The target was the TFIIS N-terminal domain of probable mediator of RNA polymerase II transcription subunit 26a, from Arabidopsis thaliana.

Target sequence: DEVMRIRDILSNKDDEKDSVLLESLRKLESMSMSVDILKDTEIGKAVNGLRRHSSDKISKLAKTLFAEWKRLVDQW

Starting binder, a nanobody: QVQLVESGGGMVQPGGSLRLSCAASGFLVFAYAMSWVRRAPGKGPEWVSVIEGLSGETSYADSVEGRFTISRDNAKNTLYLQMNSLKPEDTALYYCARDRSPSSSGELGYWGQGTQVTVSS

Predicted complex (target, then binder):
């Protein structure tokens, strides 16, 4: 589905434009994420790879999303 | 309750391969740092590999890097260790372990009974 499509885009980060990566992260930010989706898709792994991205906009958003999802998993 | 059950050990010749499994219950493997630890005869525990929870990052001891691969199947709630190019010095009882806390602190709070791997001619 859409989360899996975004996961594939983010996993291919070396071949994608920064604007595409940022748009993808913003789409994830707008979505209602769940532990089951995180577990089934491994989108957290893909976003983790962007936390150290050279673009501050990308790395900051990736860190924000990862922290939010970490809270979901920890509270589950 | 938390349970970890290792399997897949056996006897193998040098250069051989084995895949160890660790069936977990009572928690989601996905949520915790999961490790393989081994204990050779007469020696203390030696950390082998870890896979982090949400991030999925993996790390390996220098002695096994390039030969062993840690992985997981979240649908089966199972951790794996693929061991290739096995050497006699890999002979040990292999344990699957869960970190005591969600952060990777290096303190292993839960582990199974272990599965024996023997590499000899």
């Amino acid at each position: 589905d859409e989360v899996m499509r975004i996961r594939d885009i983010l996993s291919n980060k070396d071949d994608e434009k920064d604007s595409v990566l940022l748009e993808s992260l913003r789409k994830l930010e707008s979505m209602s994420m769940s532990v089951d989706i995180l577990k089934d898709t491994e989108i957290g792994k893909a976003v983790n790879g962007l936390r150290r991205h050279s673009s501050d906009k990308i790395s900051k958003l990736a860190k924000t999303l990862f922290a939010e999802w970490k809270r979901l998993v920890d509270q589950w | 309750q938390v349970q970890l059950v290792e399997s897949g050990g056996g006897m193998v010749q040098p250069g051989g391969s084995l895949r160890l499994s660790c069936a977990a219950s009572g928690f989601l493997v996905f949520a915790y740092a999961m490790s393989w630890v081994r204990r050779a005869p007469g020696k203390g525990p030696e950390w082998v590999s870890v896979i982090e929870g949400l991030s999925g990052e993996t790390s390996y001891a220098d002695s096994v890097e390039g030969r062993f691969t840690i992985s997981r199947d979240n649908a089966k709630n199972t951790l794996y260790l693929q061991m290739n190019s096995l050497k006699p010095e890999d002979t040990a009882l292999y344990y699957c372990a869960r970190d005591r806390s969600p952060s990777s602190s290096g303190e292993l709070g839960y582990w199974g009974q272990g599965t024996q791997v023997t590499v000899s001619s």

Every structure here was modeled, and every binding outcome was predicted from those models rather than measured.

The binder bearing A to G at position 33 and P to V at position 102 (numbered sequentially along the chain) was predicted to stick to the target about as well as the starting design. Position 33, in CDR1, made no lasting contact with either side chain. In CDR3, P102 had only grazed target K70 and D74, whereas valine packed against D74 and formed a backbone hydrogen bond to K70. The added contacts brought no net gain, so the starting design stayed in place.

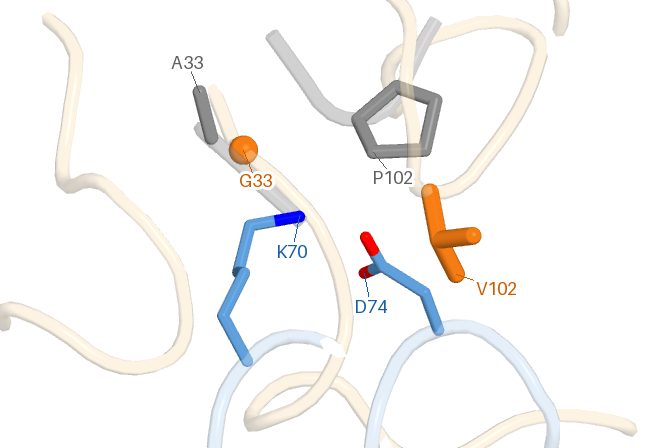
P to V at position 102 and A to G at position 33, with old side chains in gray, new ones in orange, and target K70 and D74 in blue. These views use one predicted model apiece and draw its polar contacts as dashes; a bond that most other predictions lack is treated as absent in the text.

In the variant with S to N at position 55 and G to Y at position 56, the binder's predicted hold on the target was far weaker. In CDR2, S55 had rested against target N48 and F66, and G56 had brushed target K45. The variant could not be placed reliably on the target and was dropped. Larger side chains may have crowded this closely fitted loop, though neither mutation was tried alone.

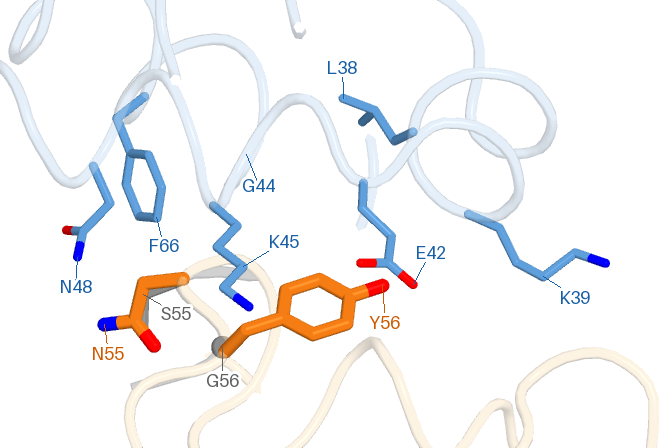
S to N at position 55 and G to Y at position 56, with target residues including K45, N48 and F66.

Upon mutation of F to W at position 30 and A to I at position 31, the complex was predicted to form far less readily. In CDR1, F30 had packed against target L38 and K39, while A31 lay at the edge of contact with target V73. No dependable binding arrangement emerged. Both mutations preserved hydrophobic character while adding bulk, which suggests a problem of size or shape.

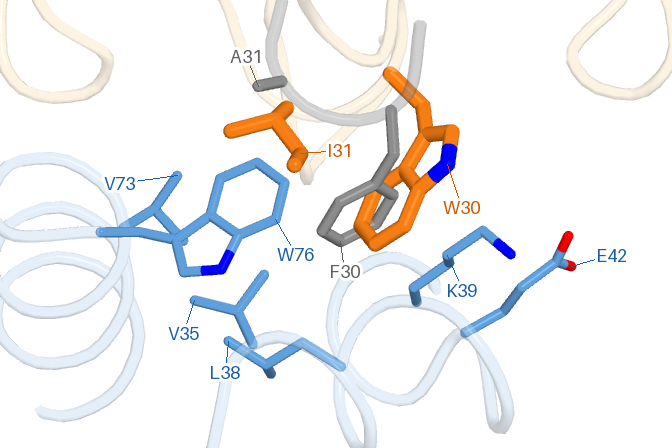
F to W at position 30 and A to I at position 31, with target residues including L38, K39, V73 and W76.

Carrying E to G at binder position 57, the modeled complex appeared less stable than that of the best design so far. This CDR2 glutamate had made a hydrogen bond to target N48 and a salt bridge with target R52. Glycine kept neither, and a new contact between binder F30 and target V73 did not compensate. The carboxylate probably mattered as a partner for this polar, positively charged patch, although glycine may also have loosened the loop.

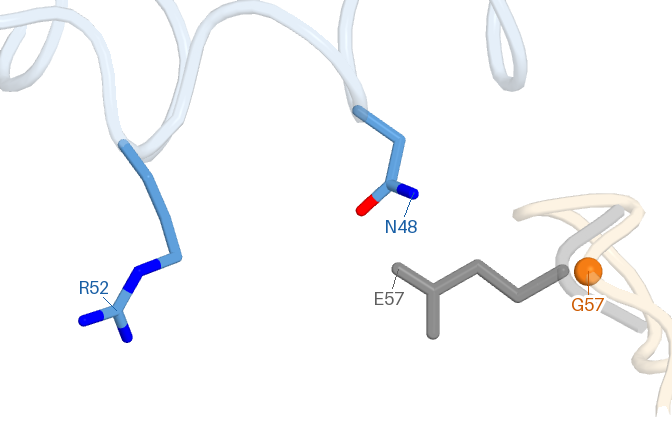
E to G at position 57, with target N48 and R52.

The binder bearing E to D at position 52 was expected to stick about as well as the best design so far. The mutation shortened a CDR2 side chain while preserving its charge, and neither version engaged the target steadily. Elsewhere, binder F30 reached target V73, and the backbones of binder L54 and target K45 formed a hydrogen bond. These additions made no evident difference, and the mutation was not kept.

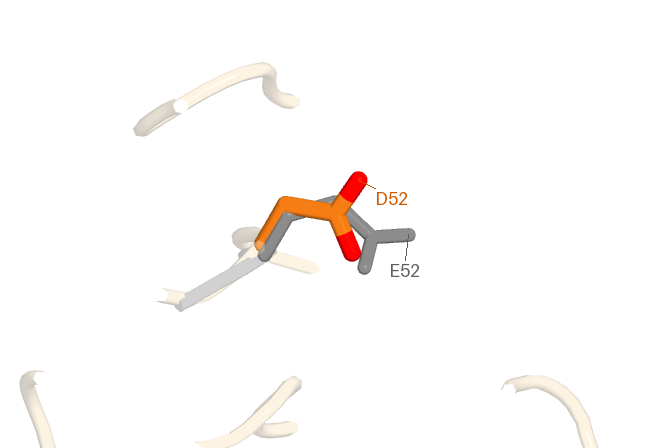
E to D at position 52, with no target residue near enough to be drawn.

In the variant with L to K at position 28 and F to D at position 30, the computed hold on the target was far weaker. Binder L28 had lain against target K39 and W76, and F30 against target L38 and K39. With both replaced, the model found no convincing placement. Charged groups are costly to remove from water, so they were probably poor substitutes on a surface built from leucine, tryptophan and the hydrocarbon stem of a lysine.

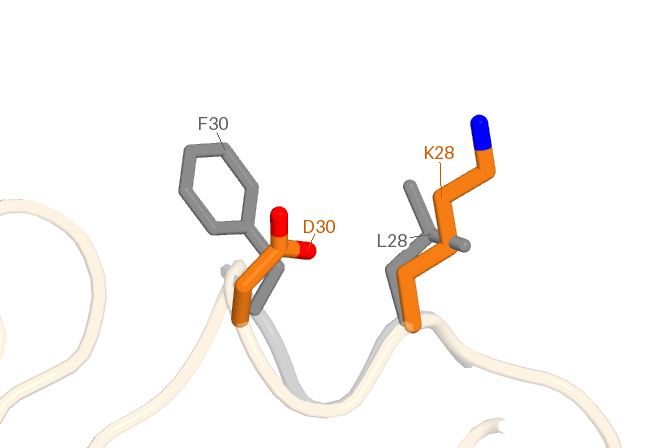
F to D at position 30 and L to K at position 28, with the old binder laid onto the new pose and no target residue near enough to be drawn.

Upon mutation of L to F at position 28, T to I at position 58 and P to V at position 102, the complex was predicted to form about as readily as before. F28 met the same target residues as leucine had, K39 and W76. Position 58 in CDR2 stayed out of steady contact, and V102 lost proline's faint touch on target K70 and D74. Binder L54 gained a backbone hydrogen bond with target K45, while framework N74 lost its bond to the backbone of target K39. None of these mutations was carried forward.

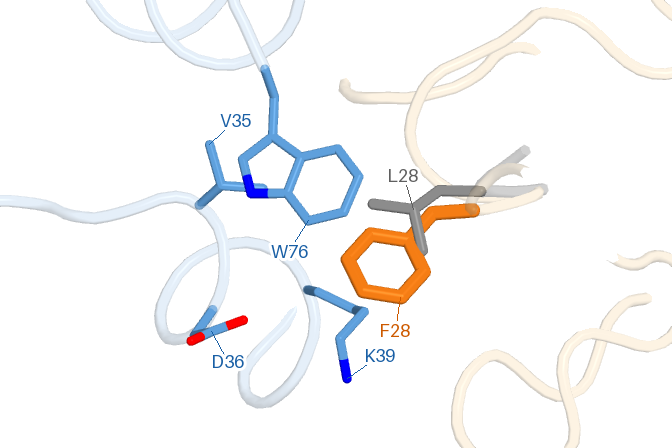
L to F at position 28, with target V35, D36, K39 and W76.

Carrying L to F at position 54 and R to G at position 100 of the binder, the modeled complex appeared far less stable. L54, in CDR2, had nestled among target G44, F66, W69 and K70, whereas R100, in CDR3, had no steady partner on the target. The variant's placement was too uncertain to read contacts from. The ring may have fitted poorly, or glycine may have unsettled CDR3.

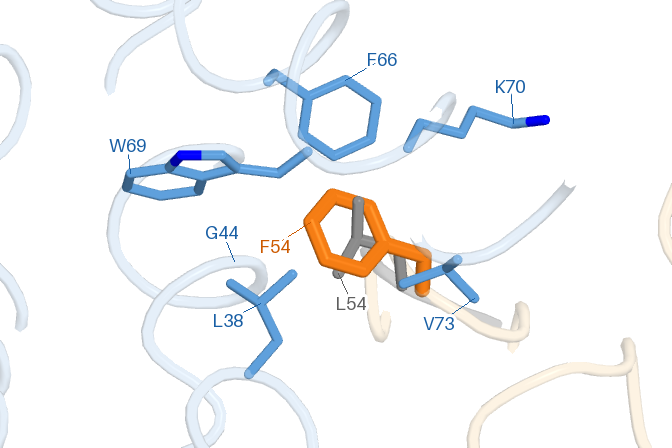
L to F at position 54, with target L38, G44, F66, W69, K70 and V73.

The binder bearing L to F at position 54, P to S at position 102 and E to A at position 107 was predicted to stick worse than the best design so far. F54 kept leucine's partners and also reached target L38 and V73. S102 hydrogen-bonded to target K70, and position 107 in CDR3 had no steady contact before or after. Binder F30 gained target V73, but binder S55 lost its packing against target N48. The larger ring may have displaced its neighbor, a reminder that touching more residues need not mean fitting better.

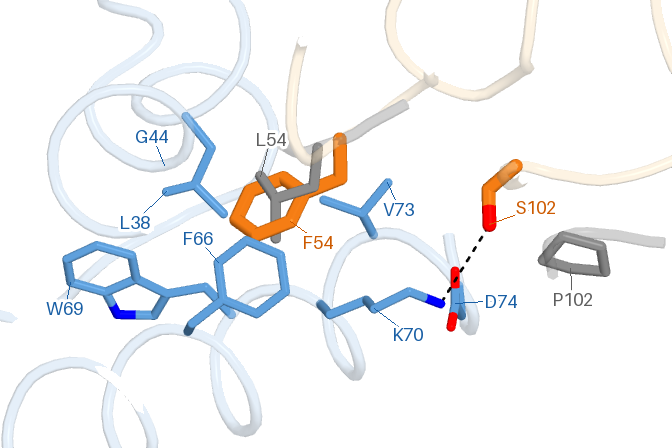
L to F at position 54 and P to S at position 102, with target residues including F66, W69, K70 and D74.

In the variant with only A to G at position 33, the predicted hold on the target was slightly stronger. Neither residue contacted the target steadily, so direct contacts did not explain the gain. Removing the methyl group may have let the neighboring loops settle a little differently. This variant became the best design so far, and G33 was carried forward.

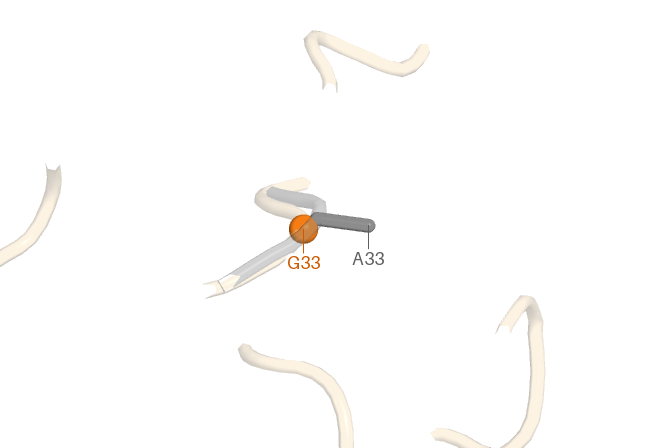
A to G at position 33, with no target residue close enough to show.

Upon mutation of V to Q at position 29 and L to F at position 54, the complex was predicted to form far less readily. V29, in CDR1, had made no lasting contact, while L54 had sat against target G44, F66, W69 and K70. No trustworthy arrangement was found for the variant. Phenylalanine at position 54 had now accompanied a loss in three different combinations, which cast suspicion on it without isolating its effect.

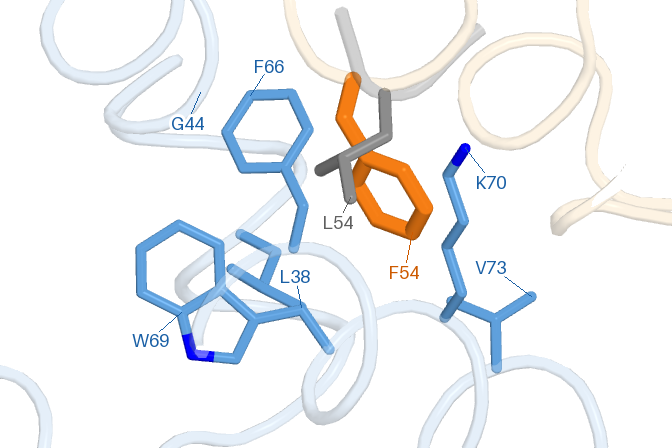
L to F at position 54, shown with target residues including G44, F66, W69 and K70.

Carrying S to N at binder position 103, the modeled complex appeared about as stable as that of the best design so far. This CDR3 serine had scarcely reached target K70, and the longer asparagine hydrogen-bonded to both K70 and D74. However, binder P102 lost the backbone hydrogen bond to K70 that it made in the G33 design. The gains and the loss may have canceled, and serine was retained.

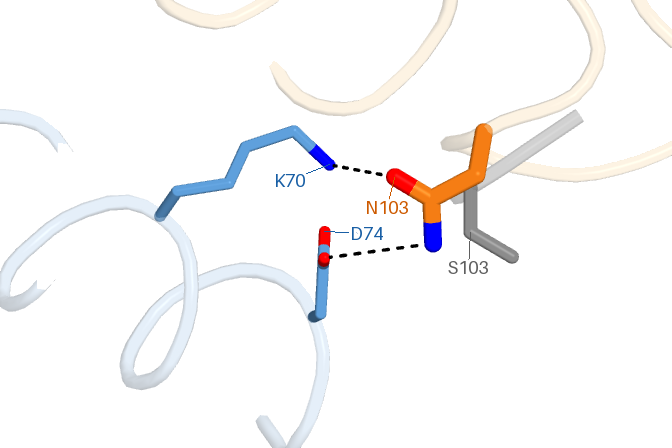
S to N at position 103, with target K70 and D74.

The binder bearing P to V at position 102 and S to D at position 103 was expected to stick far worse. Beforehand, the backbone of P102 had bonded to target K70, which S103 only skimmed. Afterward, the binder had no reliable position on the target. Because V102 had been tolerated in earlier combinations, repulsion between the new aspartate and target D74 was a plausible cause, though an effect of the pair remained possible.

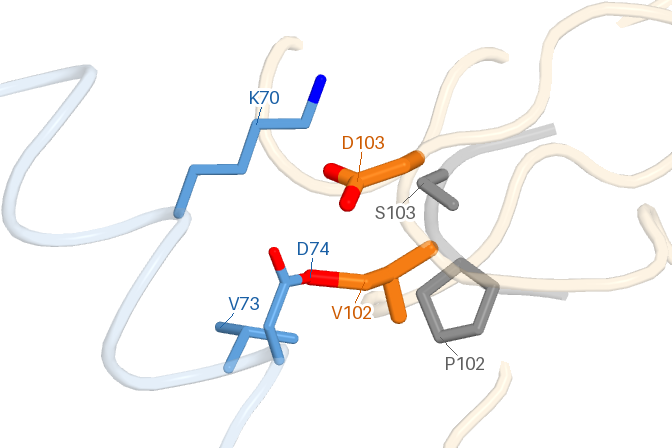
P to V at position 102 and S to D at position 103, with target K70, V73 and D74.

In the variant with L to S at position 28 and G to A at position 56, the computed hold on the target was far stronger. S28 gave up leucine's contact with target K39 but stayed against target W76, which binder A31 now met as well. A56 packed against target K45, where glycine had hardly made contact. A smaller residue may have let CDR1 settle against the tryptophan, while the added methyl group may have filled a gap or steadied CDR2. Their contributions could not be separated, and both joined G33 in the best design so far.

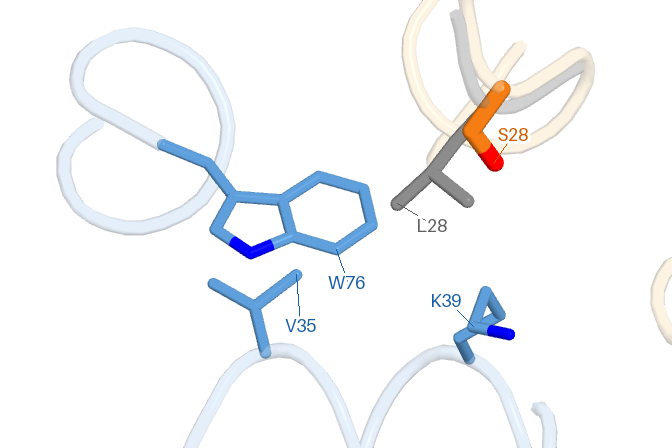
L to S at position 28, with target V35, K39 and W76.

Upon mutation of T to I at position 58, P to S at position 102 and G to A at position 109, the complex was predicted to form slightly more readily. Positions 58 and 109, in CDR2 and CDR3, had no steady target contact in either form. S102 preserved the backbone hydrogen bond to target K70 and replaced proline's packing against target D74 with a hydrogen bond. A hydroxyl suits a carboxylate partner, but indirect help from the other mutations could not be excluded. All three were carried forward.

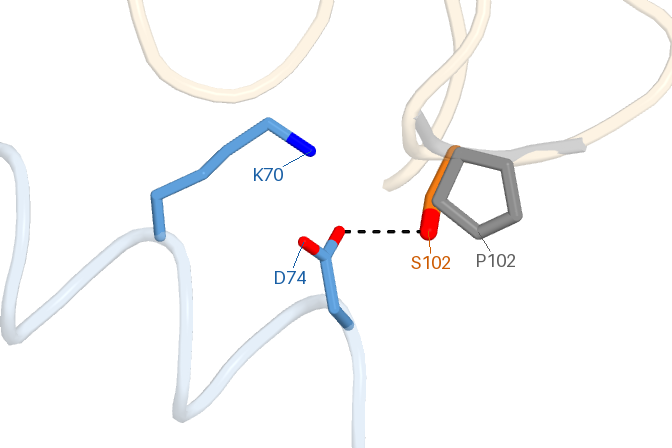
P to S at position 102, with target K70 and D74.

Carrying S to Q at binder position 103, the modeled complex appeared less stable than that of the best design so far. Serine had only brushed target K70 and D74, whereas glutamine packed against D74. Binder L54 also gained target L38, but binder E57 lost both its hydrogen bond and its packing with target N48. The longer side chain may have shifted the binder at the expense of CDR2.

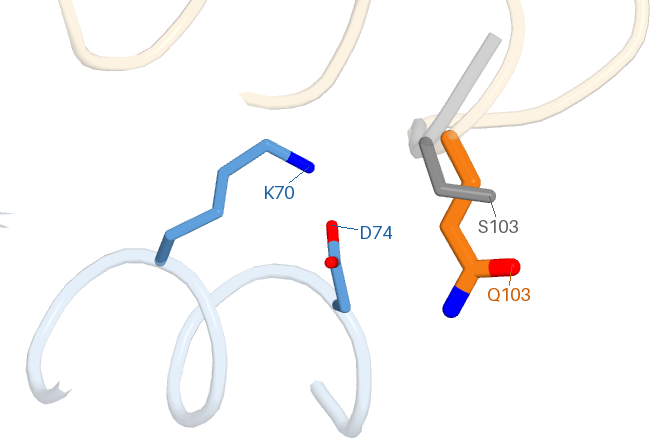
S to Q at position 103, with target K70 and D74.

The binder bearing L to P at position 54 was predicted to stick far worse than the best design so far. Leucine had packed among target G44, F66, W69 and K70, and the proline variant could not be placed with any certainty. Proline has less reach and restricts the backbone, so it may have both vacated this largely hydrophobic site and distorted CDR2.

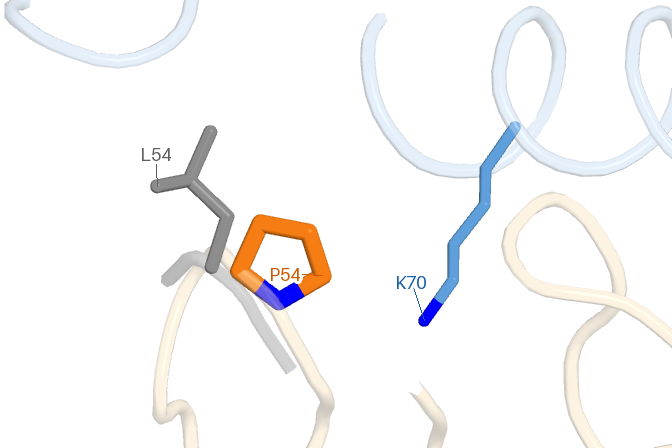
L to P at position 54, with the old binder laid onto the new pose and target K70 drawn.

In the variant with F to A at position 30, the predicted hold on the target was far weaker. The phenyl ring had lain against target L38 and K39, and without it no credible binding arrangement emerged. This single mutation isolated the importance of F30: a methyl group, although nonpolar, was presumably too small to cover the same surface.

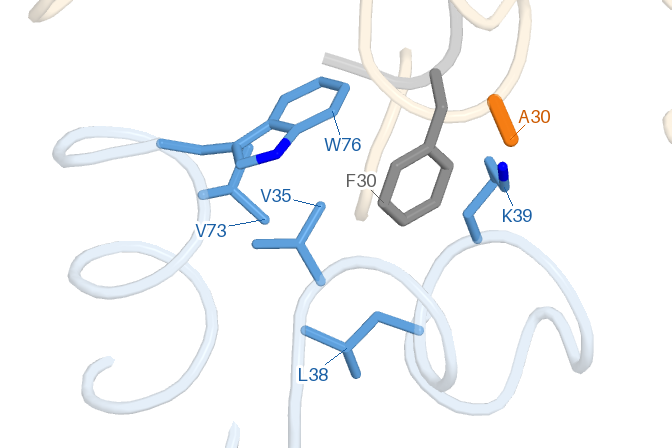
F to A at position 30, with target V35, L38, K39, V73 and W76.

The best design overall combined L to S at position 28, A to G at position 33, G to A at position 56, T to I at position 58, P to S at position 102 and G to A at position 109. It was predicted to bind far better than the starting design, and its interface was modeled with confidence.

Its sequence: QVQLVESGGGMVQPGGSLRLSCAASGFSVFAYGMSWVRRAPGKGPEWVSVIEGLSAEISYADSVEGRFTISRDNAKNTLYLQMNSLKPEDTALYYCARDRSSSSSGELAYWGQGTQVTVSS

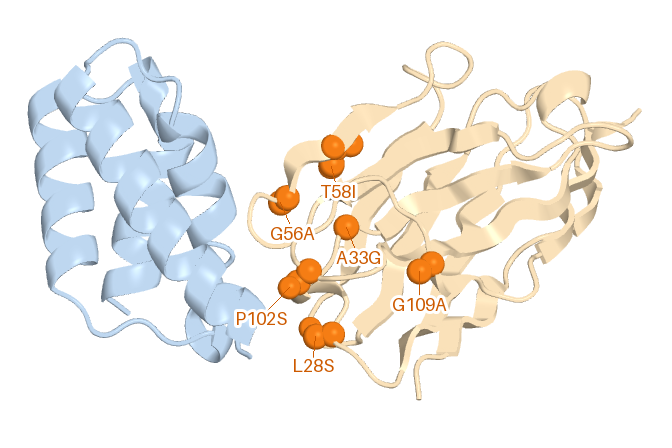
The whole final complex, with the target in pale blue, the binder in pale orange, and side chains that differ from the start as orange spheres.

The predictions favored a binder with two hydrophobic anchors: phenylalanine at position 30 against target L38 and K39, and leucine at position 54 among target G44, F66, W69 and K70. Small residues surrounded them, with S28 and A31 on target W76, S55 on target N48 and F66, and A56 on target K45.

Among polar residues, the predictions favored glutamate at position 57, facing target N48 and R52. The best design also paired S102 with target K70 and D74, although that position tolerated other residues. Framework R72 formed a salt bridge with target E42, and framework N74 hydrogen-bonded to E42 and the backbone of target K39, but neither was varied.

The predictions argued against shrinking F30 to alanine, putting proline at position 54, removing the E57 side chain or lengthening S103 to glutamine. On the less direct evidence of combined mutations, they also disfavored phenylalanine at position 54, charges at positions 28 and 30, aspartate at position 103, and bulky replacements at positions 30 and 31 or 55 and 56.